User: What is the target, and where does the binder sit on it?

Reply: It is a peptidase S24/S26A/S26B/S26C domain-containing protein from a Halobacteriovoraceae bacterium, possibly just one domain of it. The site spans an N-terminal helix, neighboring strands and their loops, mixing hydrophobic and charged side chains. All structures and binding effects discussed here are computed estimates that no experiment has checked.

User: The target sequence is: MKITKEEFNKIKSNFKKPRQVKILTGSMDPFIKAGDRVTIRPFNSEDLKEFDTIVFWQDDKLICHFLYKKEVRSDSLVYHTKGLNSKELDSPVNEEQILGVVTAPTLPSWKKFLMRFIF

The starting nanobody is: QVQLQESGGGLVQAGGSLRLSCAVSGSSVSFFDVDWYRQAPGKQRELVASLSVLGSTKYADSVKGRFTITRDNAKNTVYLQMNSLKPEDTAVYYCHADDVFNPDPDSPYNYWGQGTQVTVSS

The two are predicted to dock like this:
């Protein structure tokens, strides 16, 4: 199901408080399984950390993946994301594409540390 | 207030097709996780198809490849296209919506339609 840029902007402008949403794909299994509900909160341009889980718009879809790293380009941030079960990074994500941050479930700090060694 | 109204049910011969509609009023359909459930007489209500606000879909094994859930934002409507219908698909079909992005600051709501009967004759 495609989500247009116009529809994404409408969703983002109305998203004001934490909400639960169904995840129906397996790209984050077993961390997030197909059929799970996750809690997301609005993104407030805060400093995101490696392996925070974010929801962002790309290729006419809303995608829920890990933040892999941040890159500074000409005074702006570019976010590089990756699914748990993906071999490759997603296309780069600009701040305007970020809808929200997953607050439940979360990875404990020790597991985020281990993720750096296994990608 | 948000309301869901199903339509498109009826009597159809096995192998035929129907398209069910779930029209949403009072908010944008793009703000809801929308599901189709069905309930046959004497049986528990079962999940048939799901559409997340994130745009992904999931289907019960019994309907995969035959049923398709879609959304038309211009008409504020979710559809269930049902092809290759079988007598065991006979049931009342219900639209269900969970509020995800509705800007109403009150508690989240879920909503049920009244249901639409689908009868598949052999």
């Amino acid at each position: 199901m495609k989500i247009t840029k116009e529809e994404f902007n409408k969703i983002k402008s109305n998203f004001k408080k934490p909400r639960q949403v169904k995840i129906l794909t397996g790209s984050m299994d077993p961390f997030i399984k197909a059929g799970d509900r996750v809690t997301i909160r609005p993104f407030n341009s805060e400093d995101l950390k490696e392996f925070d889980t974010i929801v962002f718009w790309q290729d006419d879809k809303l995608i829920c993946h890990f933040l892999y790293k941040k890159e500074v380009r000409s005074d702006s941030l570019v976010y590089h994301t990756k699914g748990l079960n993906s071999k490759e990074l997603d296309s780069p994500v600009n701040e305007e594409q970020i809808l929200g941050v997953v607050t439940a479930p979360t990875l404990p700090s020790w597991k985020k540390f281990l993720m750096r060694f296994i990608f | 207030q948000v309301q869901l109204q199903e339509s498109g049910g009826g009597l159809v011969q096995a192998g035929g097709s129907l398209r069910l509609s779930c029209a949403v009023s009072g908010s944008s359909v793009s703000f809801f996780d929308v599901d189709w459930y069905r309930q046959a007489p004497g049986k528990q209500r079962e999940l048939v198809a799901s559409l997340s606000v994130l745009g992904s879909t999931k289907y019960a094994d019994s309907v995969k490849g035959r049923f398709t859930i879609t959304r038309d934002n211009a008409k504020n409507t979710v559809y269930l296209q049902m092809n290759s219908l079988k007598p065991e698909d006979t049931a009342v079909y219900y639209c269900h919506a969970d509020d995800v992005f509705n800007p109403d600051p009150d508690s989240p709501y879920n909503y049920w339609g009244q249901g639409t009967q689908v009868t598949v004759s052999s």

How do they meet?

Reply: Numbering runs sequentially along each chain, without an antibody scheme. In the binder's CDR1, Asp35 forms a salt bridge with target Lys22. In CDR2, Leu54 rests on target Val21 and Leu62. In CDR3, Phe101 nestles among target Ile11, Phe15, Ile40 and Leu99.

User: Each round modifies the incumbent, the best binder so far. What comes of p.Ser28Asn, p.Leu54His, p.Ser56Thr and p.Asn102Asp?

Reply: The variant underperforms badly in silico, and no reliable pose emerges. Both serines only graze the target, while Asn102 makes a backbone hydrogen bond to target Arg19. Polar histidine may suit Leu54's greasy surroundings poorly, but the substitutions cannot be separated.

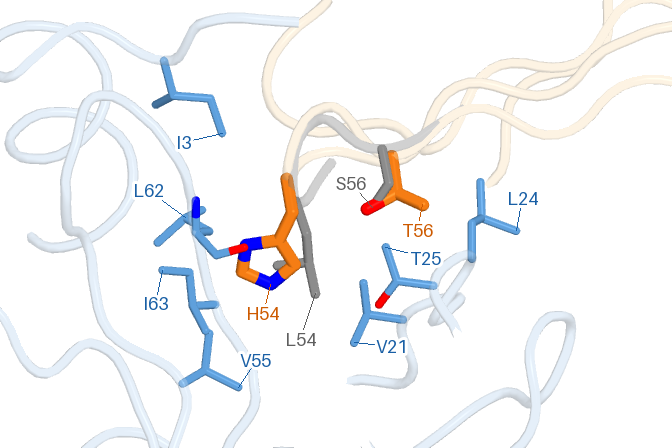
Binder p.Leu54His and p.Ser56Thr are overlaid on the earlier pose near target Val21, Leu24 and Leu62, with old side chains gray, new ones orange and target residues blue. Throughout, dashed lines are the polar contacts of just the one model drawn; only those that persist from model to model count as bonds in the text.

User: What about p.Ser50Val, p.Ser52Tyr, p.Ser56Glu and p.Val100Ile?

Reply: Predicted affinity decreases sharply, leaving the complex uncertain. In the incumbent, Ser50 and Ser52 lie against target Leu24, Ser52 hydrogen-bonds to the target's Lys22 backbone, and Val100's backbone bonds to target Arg19. Tyrosine may be too large for Ser52's close approach.

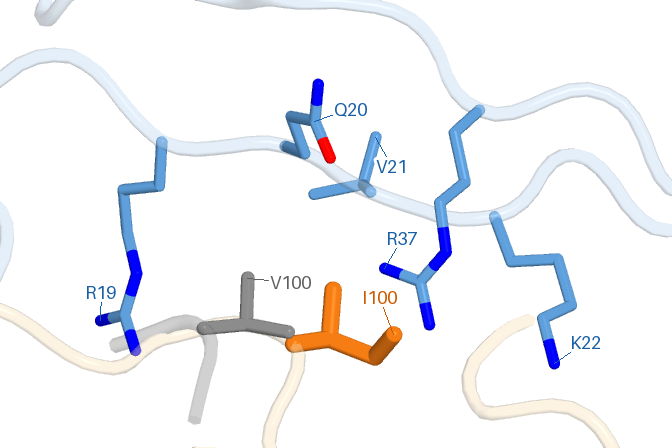
Binder p.Val100Ile is shown with target Arg19, Gln20 and Val21.

User: And p.Leu54Tyr alone?

Reply: It is far inferior by the score, with no trustworthy pose. Here one substitution is responsible. The space beside target Val21 and Leu62 probably accepts an aliphatic chain more readily than a broad ring with a polar tip.

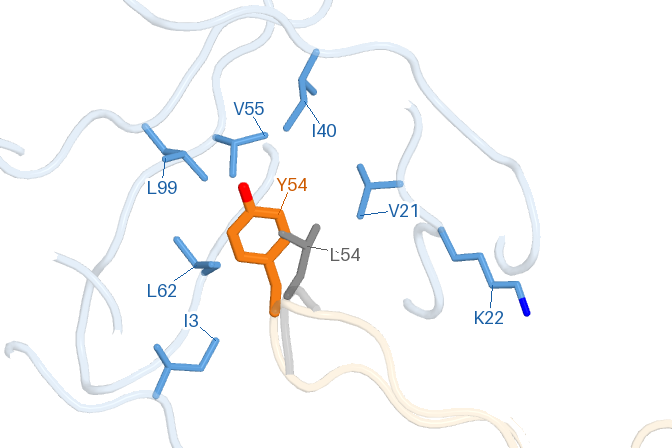
Binder p.Leu54Tyr is overlaid on the earlier pose beside target Val21, Val55 and Leu62.

User: How does p.Ser30Tyr fare?

Reply: It outperforms the starting design in silico and becomes the incumbent. Serine hardly reaches target Ile11, whereas tyrosine lies against target Ile3, Glu7 and Ile11, plausibly covering exposed nonpolar surface. Elsewhere, binder Ser52 settles against target Lys22 and framework Arg71 bonds to the target's Lys2 backbone, while Asn102 loses its bond to target Arg19.

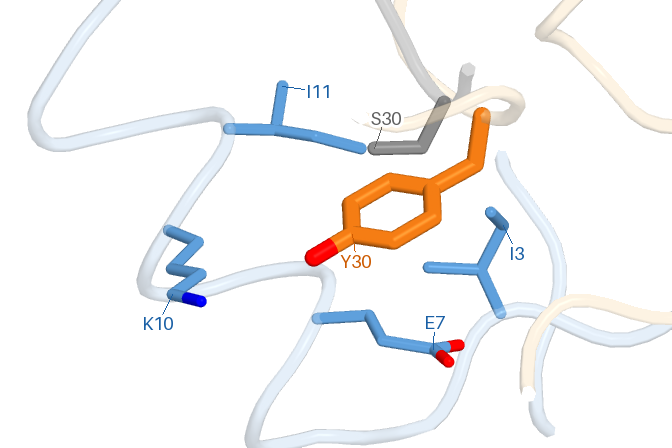
Binder p.Ser30Tyr is shown with target Ile3, Glu7, Lys10 and Ile11.

User: What do p.Ser50Glu, p.Leu54Ile and p.Ser56Gly do?

Reply: This variant is predicted to bind more tightly, so all three carry forward. Glu50 keeps the contact with target Leu24 and adds a salt bridge to target Lys22. Ile54 retains target Val21 and Leu62 and also reaches Ile23, Val55 and Ile63.

Gly56 gives up most of serine's contact with target Leu24. Binder Tyr30, Val53 and Gly55 also lose contacts with target Ile3, Val21 and Met1, respectively. Charge pairing and fuller packing may outweigh those losses, though the credit is shared.

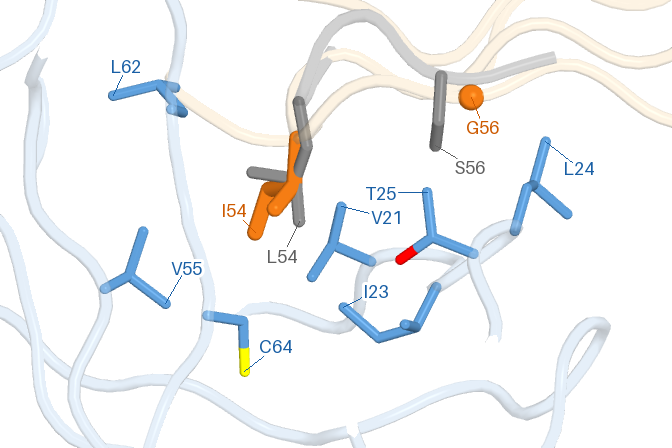
Binder p.Leu54Ile and p.Ser56Gly are shown with target Val21, Ile23, Leu24, Val55 and Leu62.

User: What happens with p.Glu50Trp, p.Lys58Tyr and p.Pro103Ser?

Reply: Predicted affinity decreases steeply, and the binder cannot be placed with confidence. Tryptophan cannot keep Glu50's salt bridge to target Lys22, and two new rings may crowd target Leu24, which Glu50 and Lys58 both touch. Pro103's contact with target Asn14 is also at stake.

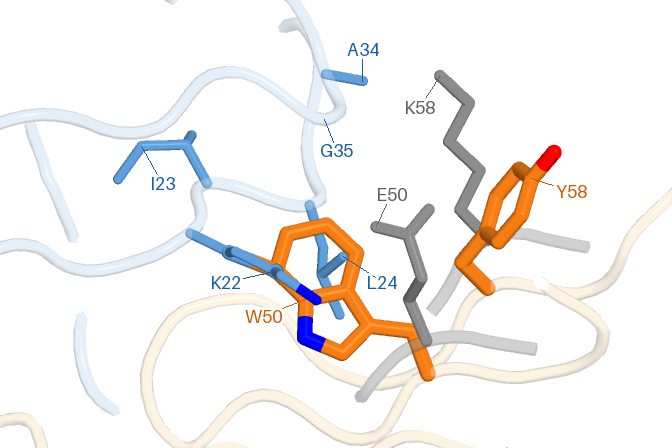
Binder p.Glu50Trp and p.Lys58Tyr are shown with target Lys22, Leu24 and Ala34.

User: And p.Asp35Leu, p.Asp99Glu and p.Phe101Ile?

Reply: The combination is predicted to bind much more weakly, without a dependable pose. Leucine removes a charge partner for target Lys22. Glutamate lengthens the side chain that pairs with target Arg19, and isoleucine may underfill Phe101's hydrophobic pocket. Any of these could contribute.

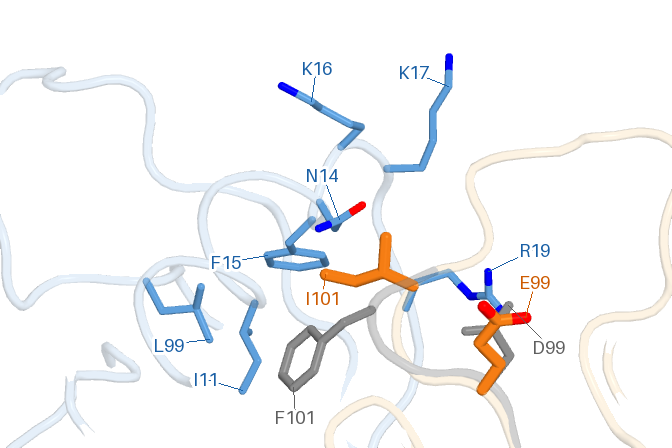
Binder p.Phe101Ile and p.Asp99Glu are overlaid on the earlier pose near target Ile11, Phe15, Arg19 and Leu99.

User: How about p.Tyr30Leu, p.Phe31Leu, p.Ser52Asn and p.Asp99Lys?

Reply: By the score it is greatly inferior, and its placement is unresolved. The rings of Tyr30 and Phe31, both covering target Ile11, are gone, and Ser52 grows beside the target's Lys22 backbone. Lysine also puts a positive charge where Asp99 pairs with target Arg19, which could be repulsive.

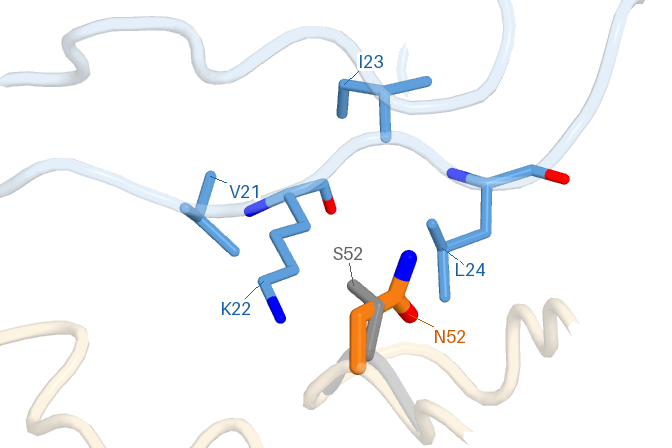
Binder p.Ser52Asn is overlaid on the earlier pose beside target Lys22 and Leu24.

User: What follows from p.Tyr30Lys, p.Phe31Ser, p.Val100Ser and p.Pro103Leu?

Reply: The design underperforms heavily in silico and yields no credible complex. Polar residues replace the rings on the target helix and the valine against target Val21, probably sacrificing hydrophobic packing. Losing Pro103, which touches target Asn14, may also loosen CDR3.

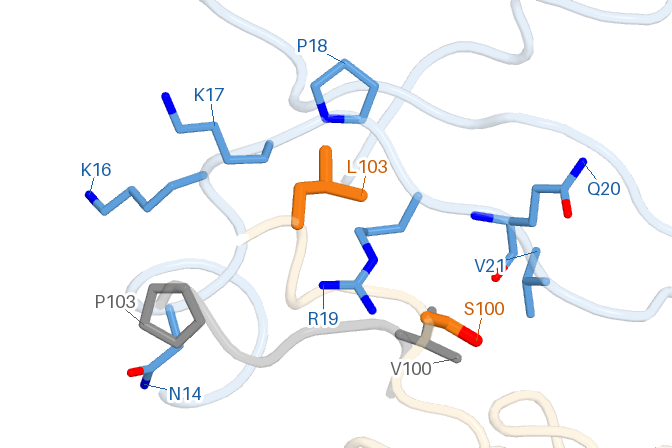
Binder p.Pro103Leu and p.Val100Ser are overlaid on the earlier pose near target Asn14, Arg19 and Val21.

User: And p.Asp35Leu, p.Ser52Arg, p.Asp99Met and p.Tyr109Lys?

Reply: A large decrease in predicted affinity results, again with no settled pose. The salt bridges from Asp35 to target Lys22 and from Asp99 to target Arg19 lose their acids. Positive charges arrive beside those same target residues, replacing Ser52 at Lys22 and Tyr109 at Arg19, so repulsion is plausible.

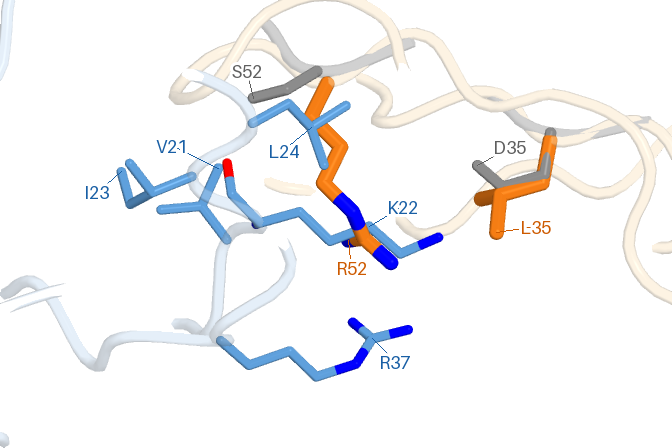
Binder p.Ser52Arg and p.Asp35Leu are overlaid on the earlier pose near target Lys22, Leu24 and Arg37.

User: What about p.Gly55Asp, p.Lys58Met, p.Pro105Gln and p.Ser107Glu?

Reply: This variant is superior by the score and takes over as incumbent. Gly55 only skims the target, but Asp55 packs against target Lys61, forms a salt bridge with it, and makes a backbone-to-backbone hydrogen bond with target Leu62. Uncharged Met58 keeps target Leu24 and adds Ala34.

Gln105 trades proline's faint contact with target Lys17 for a backbone hydrogen bond to target Arg19. Position 107 has no persistent contact before or after. The added negative charge probably suits this basic surface, but no substitution is isolated.

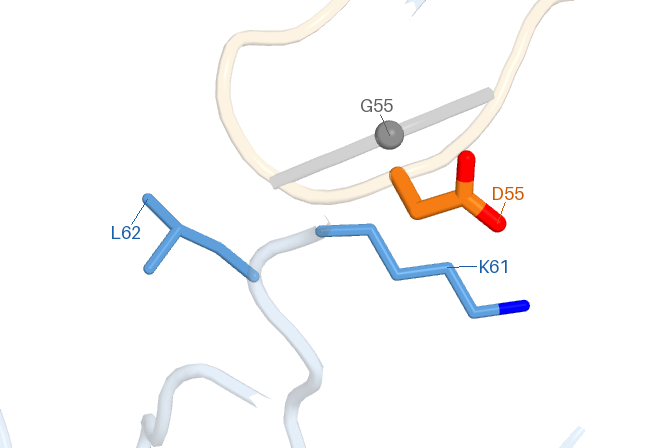
Binder p.Gly55Asp is shown with target Lys61 and Leu62.

User: How do p.Leu51Ala, p.Thr57Asp and p.Val100Thr compare?

Reply: They are predicted to bind more weakly together, so the incumbent stays. Ala51 still touches target Met1, but Asp57 leaves it and merely brushes target Leu24. Thr100 keeps the backbone bond to target Arg19 yet loses valine's packing on target Val21, perhaps because it is more polar.

Binder Gln105 also loses its bond to target Arg19. New contacts from binder Asp55 and Ile69 to target Met1, and from Phe101 to target Val21, apparently do not compensate.

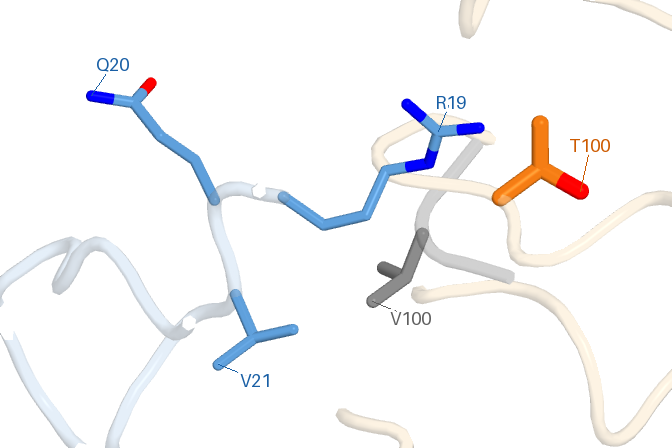
Binder p.Val100Thr is shown with target Arg19, Gln20 and Val21.

User: And p.Leu51Ile, p.Val53Tyr and p.Thr57Ile?

Reply: In silico, this set underperforms by a wide margin. Ile51 keeps target Met1, while Ile57 loses it. Tyr53 packs against target Ile11 and Leu62, where valine makes only glancing contacts. However, binder Asp33 loses its bond to the target's Lys22 backbone, Val100 loses target Val21, and Phe101 loses target Ile40. The ring may wedge its neighbors out of position.

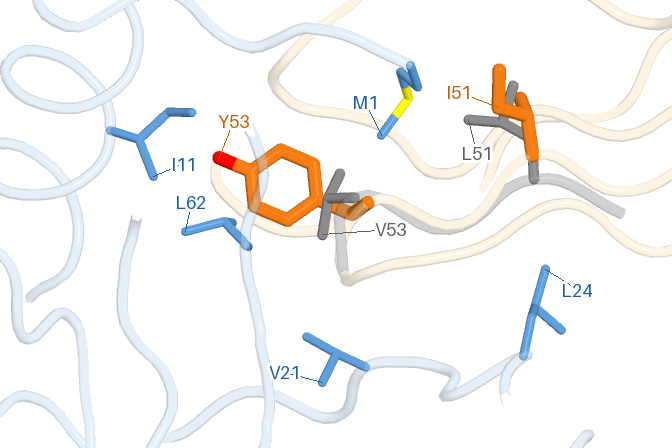
Binder p.Val53Tyr and p.Leu51Ile are shown with target Met1, Ile11 and Leu62.

User: What does p.Asp98Phe do?

Reply: Predicted affinity is essentially unchanged, and the incumbent keeps Asp98. The salt bridge to target Arg37 gives way to ring packing on target Gln20 and Arg37, which seems a roughly even exchange.

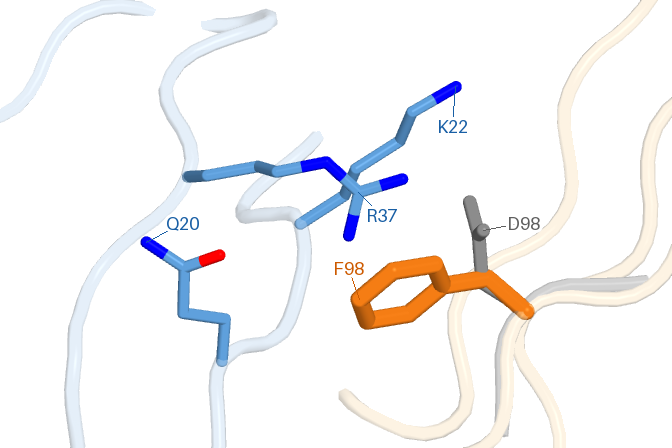
Binder p.Asp98Phe is shown with target Gln20, Lys22 and Arg37.

User: How about p.Leu51Tyr, p.Ile54Asn and p.Val100Phe?

Reply: The variant is predicted to bind far more weakly and has no convincing pose. Asparagine puts an amide into Ile54's hydrophobic pocket, a likely mismatch. The rings replacing Leu51 at target Met1 and Val100 at target Val21 could also be too bulky.

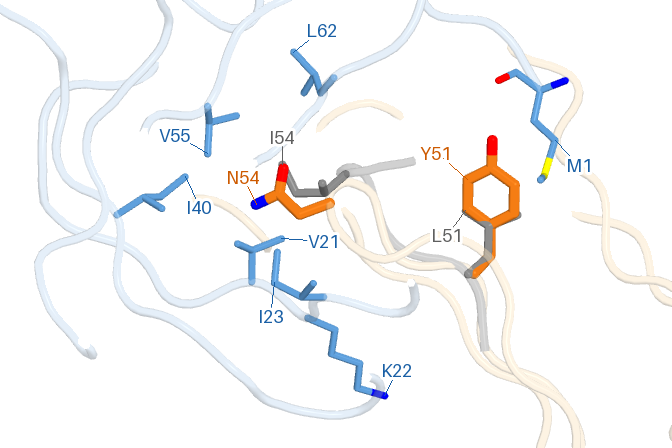
Binder p.Ile54Asn and p.Leu51Tyr are overlaid on the earlier pose near target Met1, Val21, Ile23 and Leu62.

User: And p.Tyr30Phe, p.Asp99Glu and p.Phe101Val?

Reply: It proves markedly inferior by the score, with its pose undetermined. Phenylalanine preserves the ring that lies on target Glu7 and Ile11, and Asp99 now only grazes target Gln20. Shrinking Phe101 within its pocket is therefore the likeliest cause, though it is never tested alone.

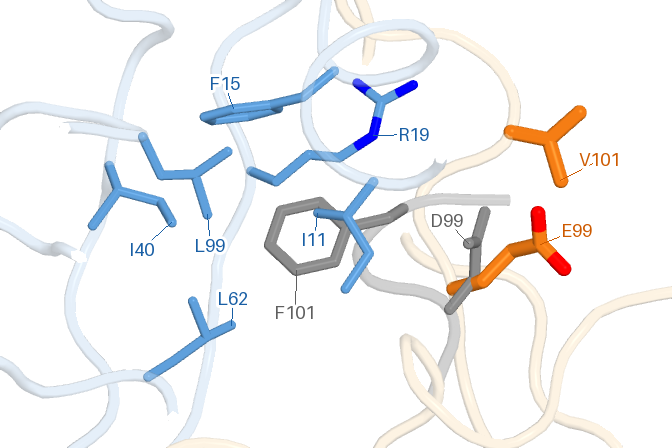
Binder p.Phe101Val and p.Asp99Glu are overlaid on the earlier pose near target Ile11, Phe15, Arg19, Ile40 and Leu99.

User: Which design comes out best overall?

Reply: The incumbent from round eleven, which far outperforms the start in silico and has a confidently modeled interface. It carries p.Ser30Tyr, p.Ser50Glu, p.Leu54Ile, p.Gly55Asp, p.Ser56Gly, p.Lys58Met, p.Pro105Gln and p.Ser107Glu.

Its sequence is: QVQLQESGGGLVQAGGSLRLSCAVSGSSVYFFDVDWYRQAPGKQRELVAELSVIDGTMYADSVKGRFTITRDNAKNTVYLQMNSLKPEDTAVYYCHADDVFNPDQDEPYNYWGQGTQVTVSS

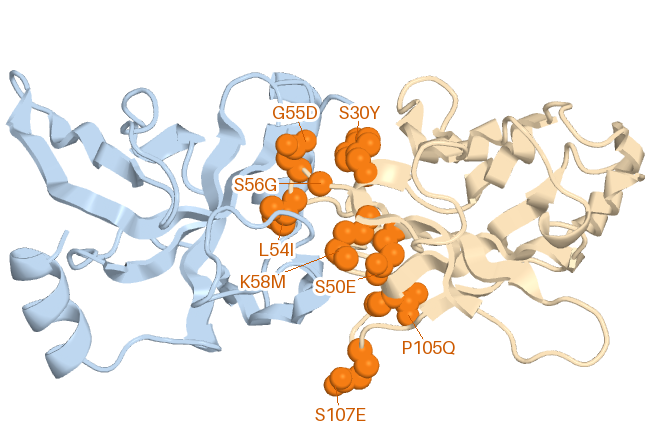
The final complex shows the target in pale blue and the binder in pale orange, with side chains that differ from the start as orange spheres.

User: So what does this target want from a binder?

Reply: The predictions favor hydrophobic side chains of fitting shape, flanked by acids. Binder Tyr30 and Phe31 cover target Ile11, Phe101 fills the pocket by target Phe15, Ile40 and Leu99, and aliphatic Ile54 sits among target Val21, Ile23 and Leu62. Val100 covers target Val21, and Met58 covers target Leu24.

Binder Asp35 and Glu50 pair with target Lys22, and Asp55 with target Lys61. Small Ser52, along with Asp33, bonds to the target's Lys22 backbone, while position 98 accepts either an acid or a ring against target Arg37.

The predictions disfavor tyrosine at 54. More tentatively, because these changes come in groups, they argue against polar residues at 54 or 100, smaller ones at 101, extra bulk at 52 or 53, and lost acids or added positive charge near target Lys22 and Arg19.